# Mutating a nanobody against the thioesterase YigI

Target, the medium/long-chain acyl-CoA thioesterase YigI from Alphaproteobacteria: MIEQFSRGPRQPQTQSQAEFDARVRQTLDGQHFAKTLGIEPVSIEYGCVSLRLPVRPPVFQQYGYVHGGAISALMDTATGMCSVTLLGPDEMALTSELKINFLSPGEGDYLIATARVIKDGRRLLIMEAEATAVFPSGDTRDVAHMTTTYIRFPRTSGD

Starting nanobody (VHH, 124 residues): QVQLVESGGGLVQAGGSLTLSCVASGRTYGVHAMGWFRQAPGKEREFVAAINRLIDTTNYADSVKGRFTISRDDAKNTVYLQMNSLKPEETAVYYCAAGPRVSGVTRPEGYNYWGQGTQVTVSS

Predicted complex (target, then binder):
Amino acid sequence: MIEQFSRGPRQPQTQSQAEFDARVRQTLDGQHFAKTLGIEPVSIEYGCVSLRLPVRPPVFQQYGYVHGGAISALMDTATGMCSVTLLGPDEMALTSELKINFLSPGEGDYLIATARVIKDGRRLLIMEAEATAVFPSGDTRDVAHMTTTYIRFPRTSGD
Amino acid sequence: QVQLVESGGGLVQAGGSLTLSCVASGRTYGVHAMGWFRQAPGKEREFVAAINRLIDTTNYADSVKGRFTISRDDAKNTVYLQMNSLKPEETAVYYCAAGPRVSGVTRPEGYNYWGQGTQVTVSS
């Protein structure tokens, strides 16, 4: 159960939905690994991003389930895109650590991962992500839960 | 931080119809699932219907399939429950719920926010 504390972005949203959508899509288009896996955006909001991964042979492990590495890539990409919605033009962020707990096998039609900010700090961004299997029937199953820490950097500008 | 306000409850004769509405306001980003639960006097709160915008799915309790329809207007942050062919045993307080999860949408624990409820009374 998520316990409520000062969650969410620390700043009011100042950019339009179209601006966030464009920045995230442009960043994701530059991520060749995500494109190789077939990762696609589903929802892009300030401090909350959802992506999906198709369940198909190129991402399988030896028993025909989605490889844990592919699940990890989906979720790591989702938290990365979520951080993009929080960063100013003079900022960047890099993943410092992540922890994934796999809850059930990755299967179904596709996996969807939703990342959201837990704590939007000056130096650290604490993110949470959940991955869910979606079956053709519409049934769902929890696949994985992840927490991540991003380190925030001011981008140096020389003028 | 999300506030849910139900409307559309009331008294209706058996076999009649009602449409419930639930408007979400406040910090609604990341609210992907919305659902309806109901609680009759002396009974546990039970699942009725849910809709999830991320996966474009709807879920219904077996007892209401074919008679109830849940729908969503994302521009208005509103979910609707069209209830047709109402039965006296469907008399209850109907609660709107909202949450961030893709899974677990048929259980109350899958939702973070709840409305105050609207009374639906189905007379014989």

The site lay mostly on the target's β-strands, where Tyr110, Ile112, Thr132 and Val134 offered a largely nonpolar surface, and Glu45, Arg116, Glu130 and Asp142 supplied charges. The nanobody covered the nonpolar part with Leu54 and Ile55 of CDR2 and Val102 of CDR3, while CDR1 reached target Arg7, Pro9 and Glu45.

All structures and binding outcomes were computed predictions, not measurements. Numbering is sequential along each chain, not an antibody scheme, and every mutation was in the binder.

## CDR2 and its partner loops

After Arg27→Leu + Ile55→Arg, predicted affinity was far lower than for the starting design. Arg27 had hydrogen-bonded to the backbone of target Arg7, and Ile55 had rested against target Tyr110, Ile112 and Val134. The variant could not be placed reliably. Losing the hydrogen bond or putting a charge on a nonpolar patch could each have contributed.

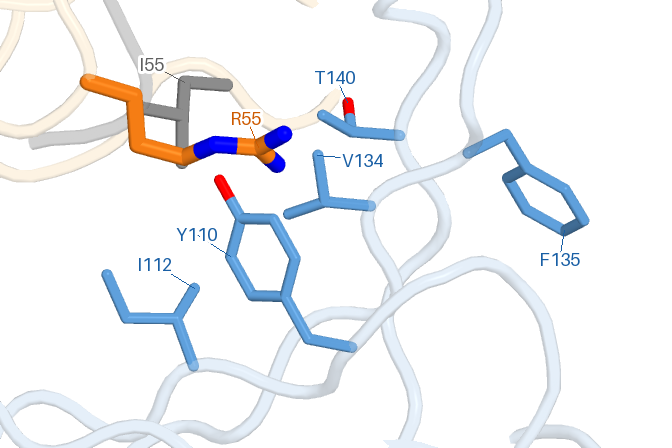
Ile55→Arg overlaid on the earlier pose near target Tyr110, Ile112 and Val134, with the old side chain gray, the new one orange and target residues blue. Each close-up shows one of several predicted models, with close polar atoms joined by dashes; the discussion ignores those that don't recur across predictions.

With Ile55→Ala + Ser103→His, modelled binding came out far weaker than for the starting design, and no dependable complex emerged. Alanine would cover little of the surface that Ile55 had occupied, while the bulkier histidine might not reproduce the hydrogen bond from Ser103 to target Asp142. The two effects could not be separated.

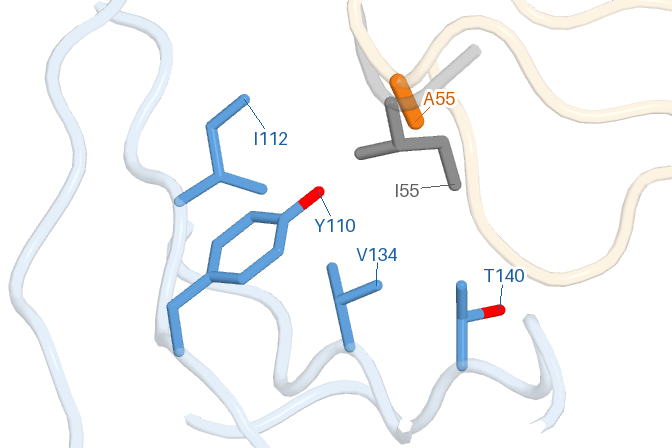
Ile55→Ala overlaid on the earlier pose beside target Tyr110, Ile112 and Val134.

Arg53→Lys + Val102→Ile was logged next, and predicted affinity improved. Arg53 had formed a salt bridge with target Glu45, whereas Lys53 held no consistent contact. Ile102 lay against target Ile112 and Thr132, as valine had. Its extra carbon may have filled that surface better, but the contacts did not clearly explain the gain. This variant became the working design.

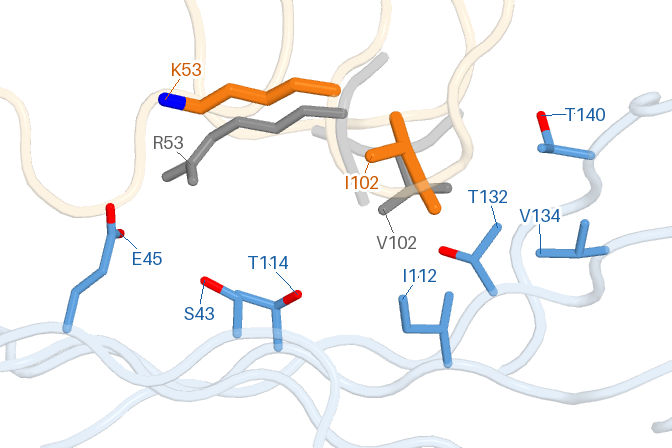
Arg53→Lys + Val102→Ile with target Glu45, Ile112 and Thr132.

## CDR3 along the strands

The effect of Pro100→Gly + Ile102→Ser on computed binding, judged against the working design, was a reduction. Gly100 kept the backbone hydrogen bond to target Arg116 but lost the proline ring's packing there. Ser102 made a backbone hydrogen bond to target Glu130 and gave up contact with target Ile112 and Thr132. The new bond apparently did not compensate for lost packing and a more flexible loop.

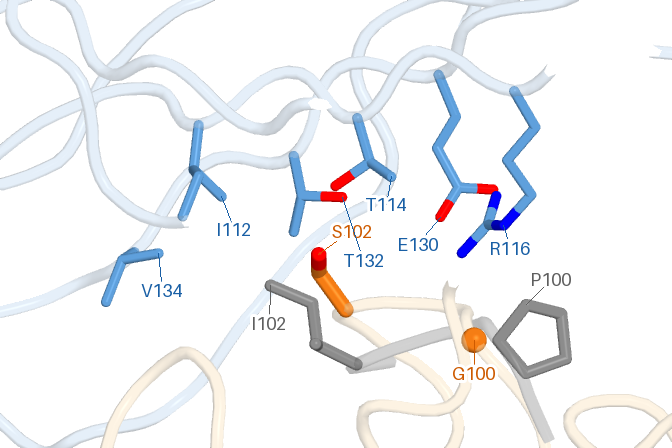
Pro100→Gly + Ile102→Ser with target Ile112, Arg116, Glu130 and Thr132.

After Pro100→Arg + Ile102→Phe, expected affinity was about the same. Phe102 extended the existing contacts to target Val134 and Thr140, and binder Arg101 gained packing against target Glu130. Arg100 retained both the backbone bond and the packing with target Arg116, but brought two positive charges together. Repulsion may have offset the broader contact, and neither mutation was kept.

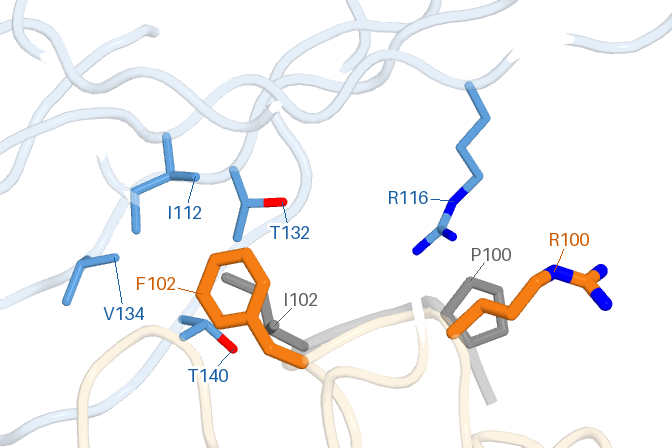
Pro100→Arg + Ile102→Phe with target Arg116, Thr132, Val134 and Thr140.

## CDR1 beside the target's loops

With Tyr29→Arg + Pro100→Phe, predicted binding came out about equal to the working design, which stayed unchanged. Tyr29 had only grazed the target around Pro9, Glu45 and Tyr46, while Arg29 settled against that tyrosine. Phe100 leaned on target Arg116 without the backbone hydrogen bond, and binder Arg101 again gained packing on target Glu130. The gains and the loss may have cancelled.

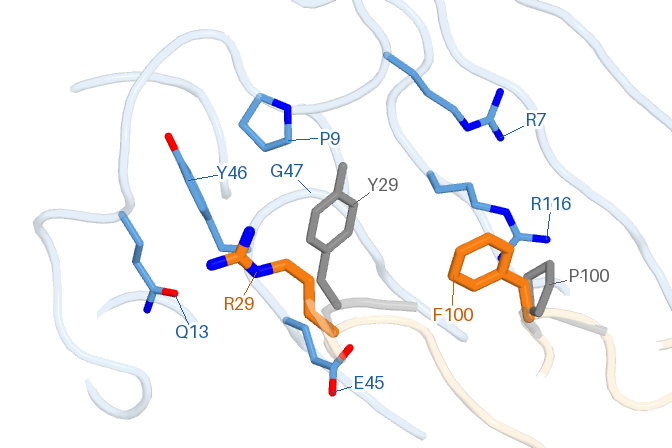
Tyr29→Arg + Pro100→Phe with target Pro9, Glu45, Tyr46 and Arg116.

Tyr29→Phe + Arg101→Tyr was logged, and computed affinity worsened sharply, leaving the binding geometry uncertain. Phe29 removed only a hydroxyl from a loosely engaged ring. Tyr101 removed the charge that had bridged target Glu130 and Asp142. That seemed the likelier cause, although neither mutation was tested alone.

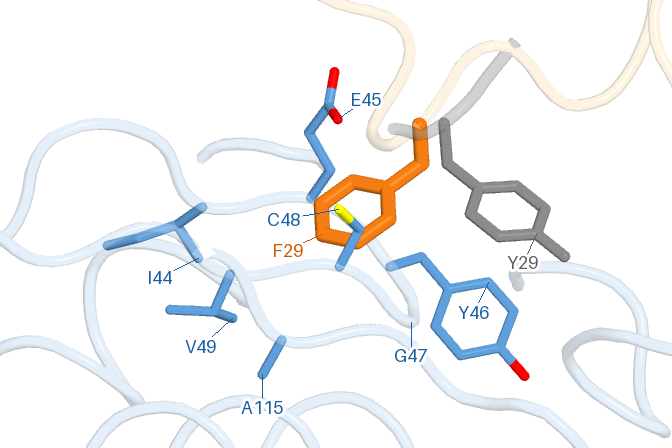
Tyr29→Phe overlaid on the earlier pose near target Glu45, Tyr46 and Cys48.

The effect of Tyr29→Phe + Leu54→Trp on modelled binding was a large reduction, with no trustworthy placement of the nanobody. Leu54 had fitted against target Ser50 and Ile112, where an indole ring may have been too large. However, this variant shared Phe29 with the previous one, so a cost from that mutation could not be excluded.

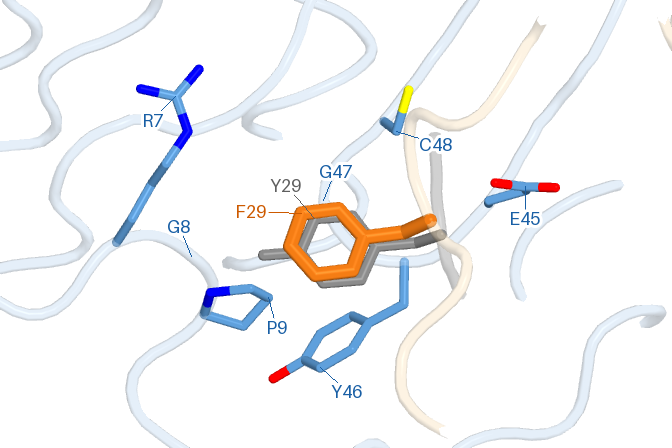
Tyr29→Phe with target Arg7, Pro9, Glu45 and Tyr46.

After Tyr29→Ile alone, predicted affinity was higher. Where tyrosine had skimmed the surface, Ile29 sat against target Glu45, suggesting that a compact branched side chain fitted this edge better. The gain came even though binder Pro100 lost its packing on target Arg116. Ile29 joined Lys53 and Ile102 in the working design.

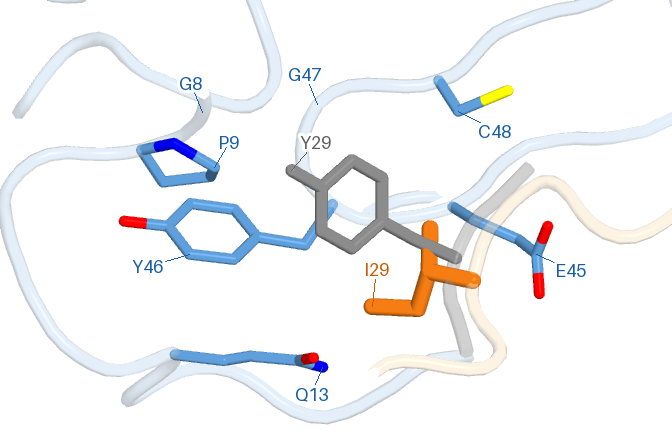
Tyr29→Ile with target Pro9, Glu45, Tyr46 and Cys48.

## Around target Glu45, Arg116 and Asp142

With Gly30→Leu + Leu54→Tyr, computed binding came out far weaker than for the working design, and the complex was too uncertain to assign contacts. The Gly30 backbone had hydrogen-bonded to target Glu45 and Arg116, while Leu54 had nestled among target Val42, Ser50 and Ile112. Added bulk at either position could have held the surfaces apart.

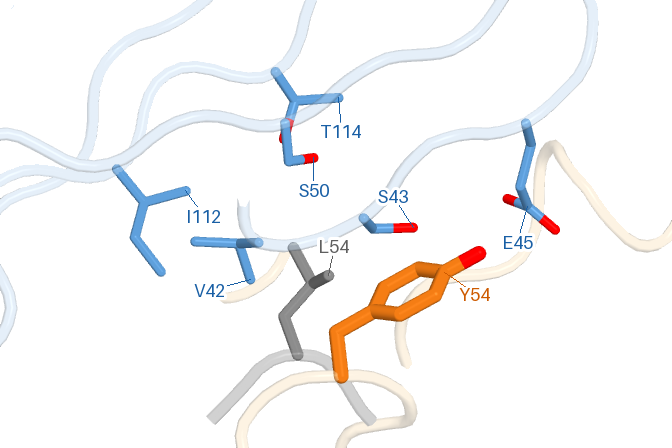
Leu54→Tyr overlaid on the earlier pose near target Val42, Ser50 and Ile112.

For Gly30→Ser + Ile102→Val, predicted affinity was logged as much worse. Ser30 engaged target Arg116 through packing and through backbone and side-chain hydrogen bonds, but lost the bond to target Glu45. In the working design, Ile102 by then touched target Thr132 and made a backbone hydrogen bond to target Thr140. Val102 contacted target Ile112 and Thr132 without that bond. The lost backbone bonds may have outweighed the new contacts.

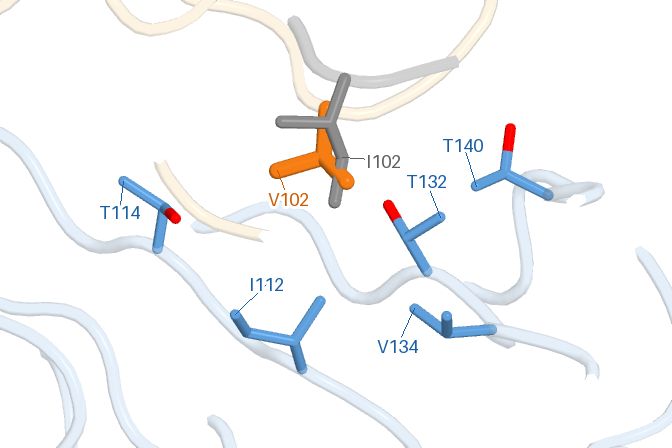
Ile102→Val with target Ile112, Thr132 and Thr140.

The effect of Pro100→Ile + Gly104→Arg on expected binding was an improvement. Ile100 kept the backbone bond to target Arg116 and restored packing against it. Gly104 had scarcely reached target Thr140, whereas Arg104 formed a salt bridge with target Asp142, which binder Arg101 relinquished. Binder Ile102 also regained contact with target Ile112. Better packing, the reassigned salt bridge or both could have helped, and both mutations were carried forward.

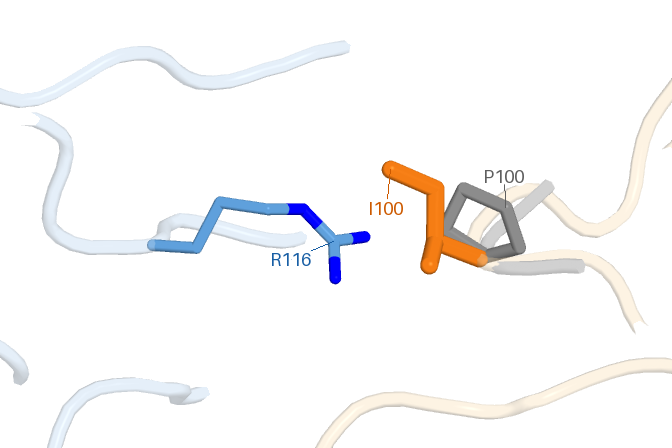
Pro100→Ile beside target Arg116.

## Binder positions 54 and 30 against the sheet

After Leu54→Met + Ile100→Phe, modelled affinity was far lower, and no reliable bound arrangement was found. Flexible methionine may have fitted target Val42, Ser50 and Ile112 less well than leucine. Phenylalanine may also have disturbed the backbone bond to target Arg116, as seen earlier. That earlier Phe100 variant had been neutral overall, which pointed tentatively toward Met54.

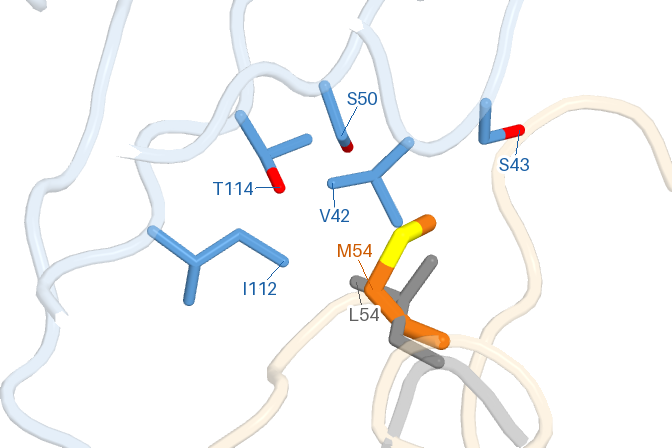
Leu54→Met with target Val42, Ser50 and Ile112.

With Gly30→Ser alone, predicted binding came out weaker than for the working design. The backbone hydrogen bonds to target Glu45 and Arg116 disappeared, and serine merely brushed target Cys48 and Arg116. Glycine probably allowed a close approach or a backbone shape that even a small side chain disrupted.

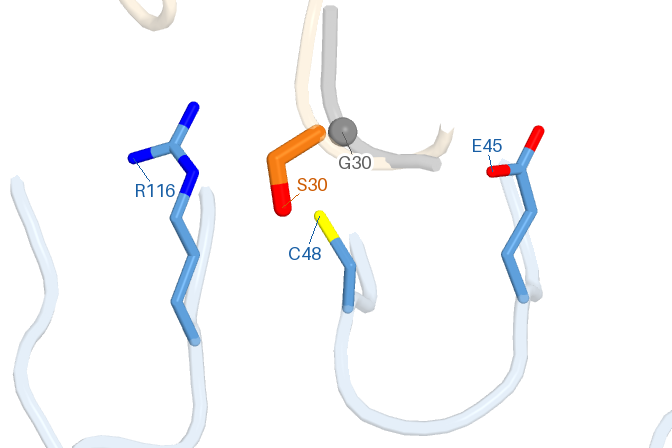
Gly30→Ser with target Glu45, Cys48 and Arg116.

Ile29→Tyr + Leu54→Ile was logged, and computed affinity worsened greatly. Position 29 moved its contact from target Glu45 to target Pro9. Ile54 lost leucine's snug fit, only skimming target Val42, Ser43 and Ile112, perhaps because it branches closer to the backbone. Binder Arg27 and His32 gained hydrogen bonds to the target's Arg7 backbone and Glu45, respectively, while binder Ile102 lost its bond to target Thr140. Undoing the favorable Ile29 mutation probably accounted for part of the drop.

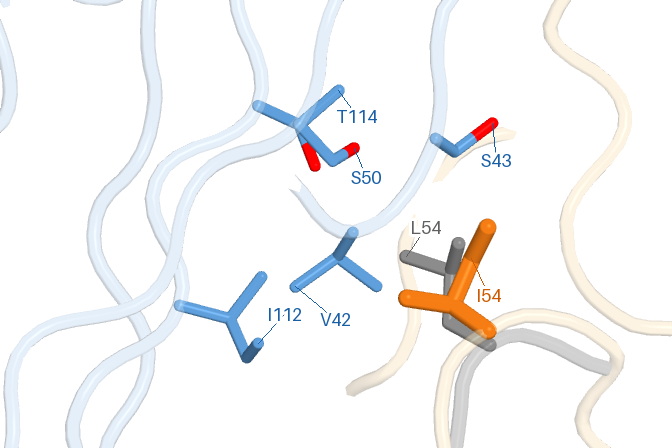
Leu54→Ile with target Val42, Ser43, Ser50 and Ile112.

## The whole interface

The best design carried Tyr29→Ile + Arg53→Lys + Pro100→Ile + Val102→Ile + Gly104→Arg. It was predicted to bind far better than the starting nanobody, with a confidently modelled interface.

Final sequence: QVQLVESGGGLVQAGGSLTLSCVASGRTIGVHAMGWFRQAPGKEREFVAAINKLIDTTNYADSVKGRFTISRDDAKNTVYLQMNSLKPEETAVYYCAAGIRISRVTRPEGYNYWGQGTQVTVSS

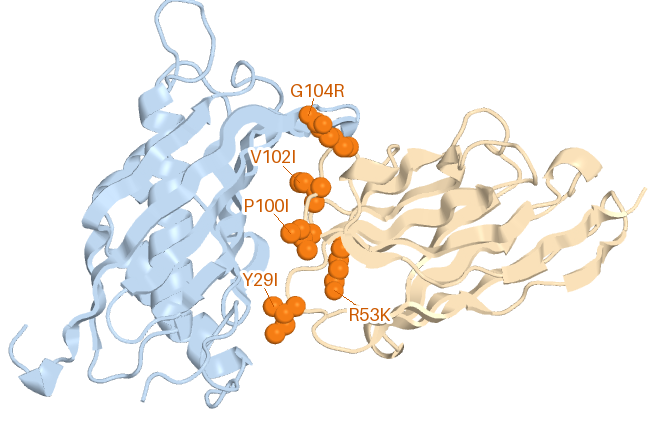
The final complex, with the target pale blue, the binder pale orange and the side chains that differ from the start as orange spheres.

The predictions favored aliphatic side chains over the target's strands: binder Leu54 against Val42, Ser50 and Ile112, binder Ile55 against Tyr110 and Val134, and binder Ile102 against Ile112 and Thr132. Isoleucine also suited binder positions 29 and 100, lying along target Glu45 and Arg116, while binder Gly30 bonded to both through its backbone. At the acidic patch, the favored design placed Arg101 against target Glu130, with Ser103 and Arg104 engaging target Asp142. The starting salt bridge from binder position 53 was dispensable.

The predictions argued against adding a side chain at binder position 30 or restoring tyrosine at 29. They also disfavored every variant that replaced Leu54, Ile55, Arg101 or Ser103, or shortened Ile102, although those changes were only seen in pairs and their individual costs remained uncertain.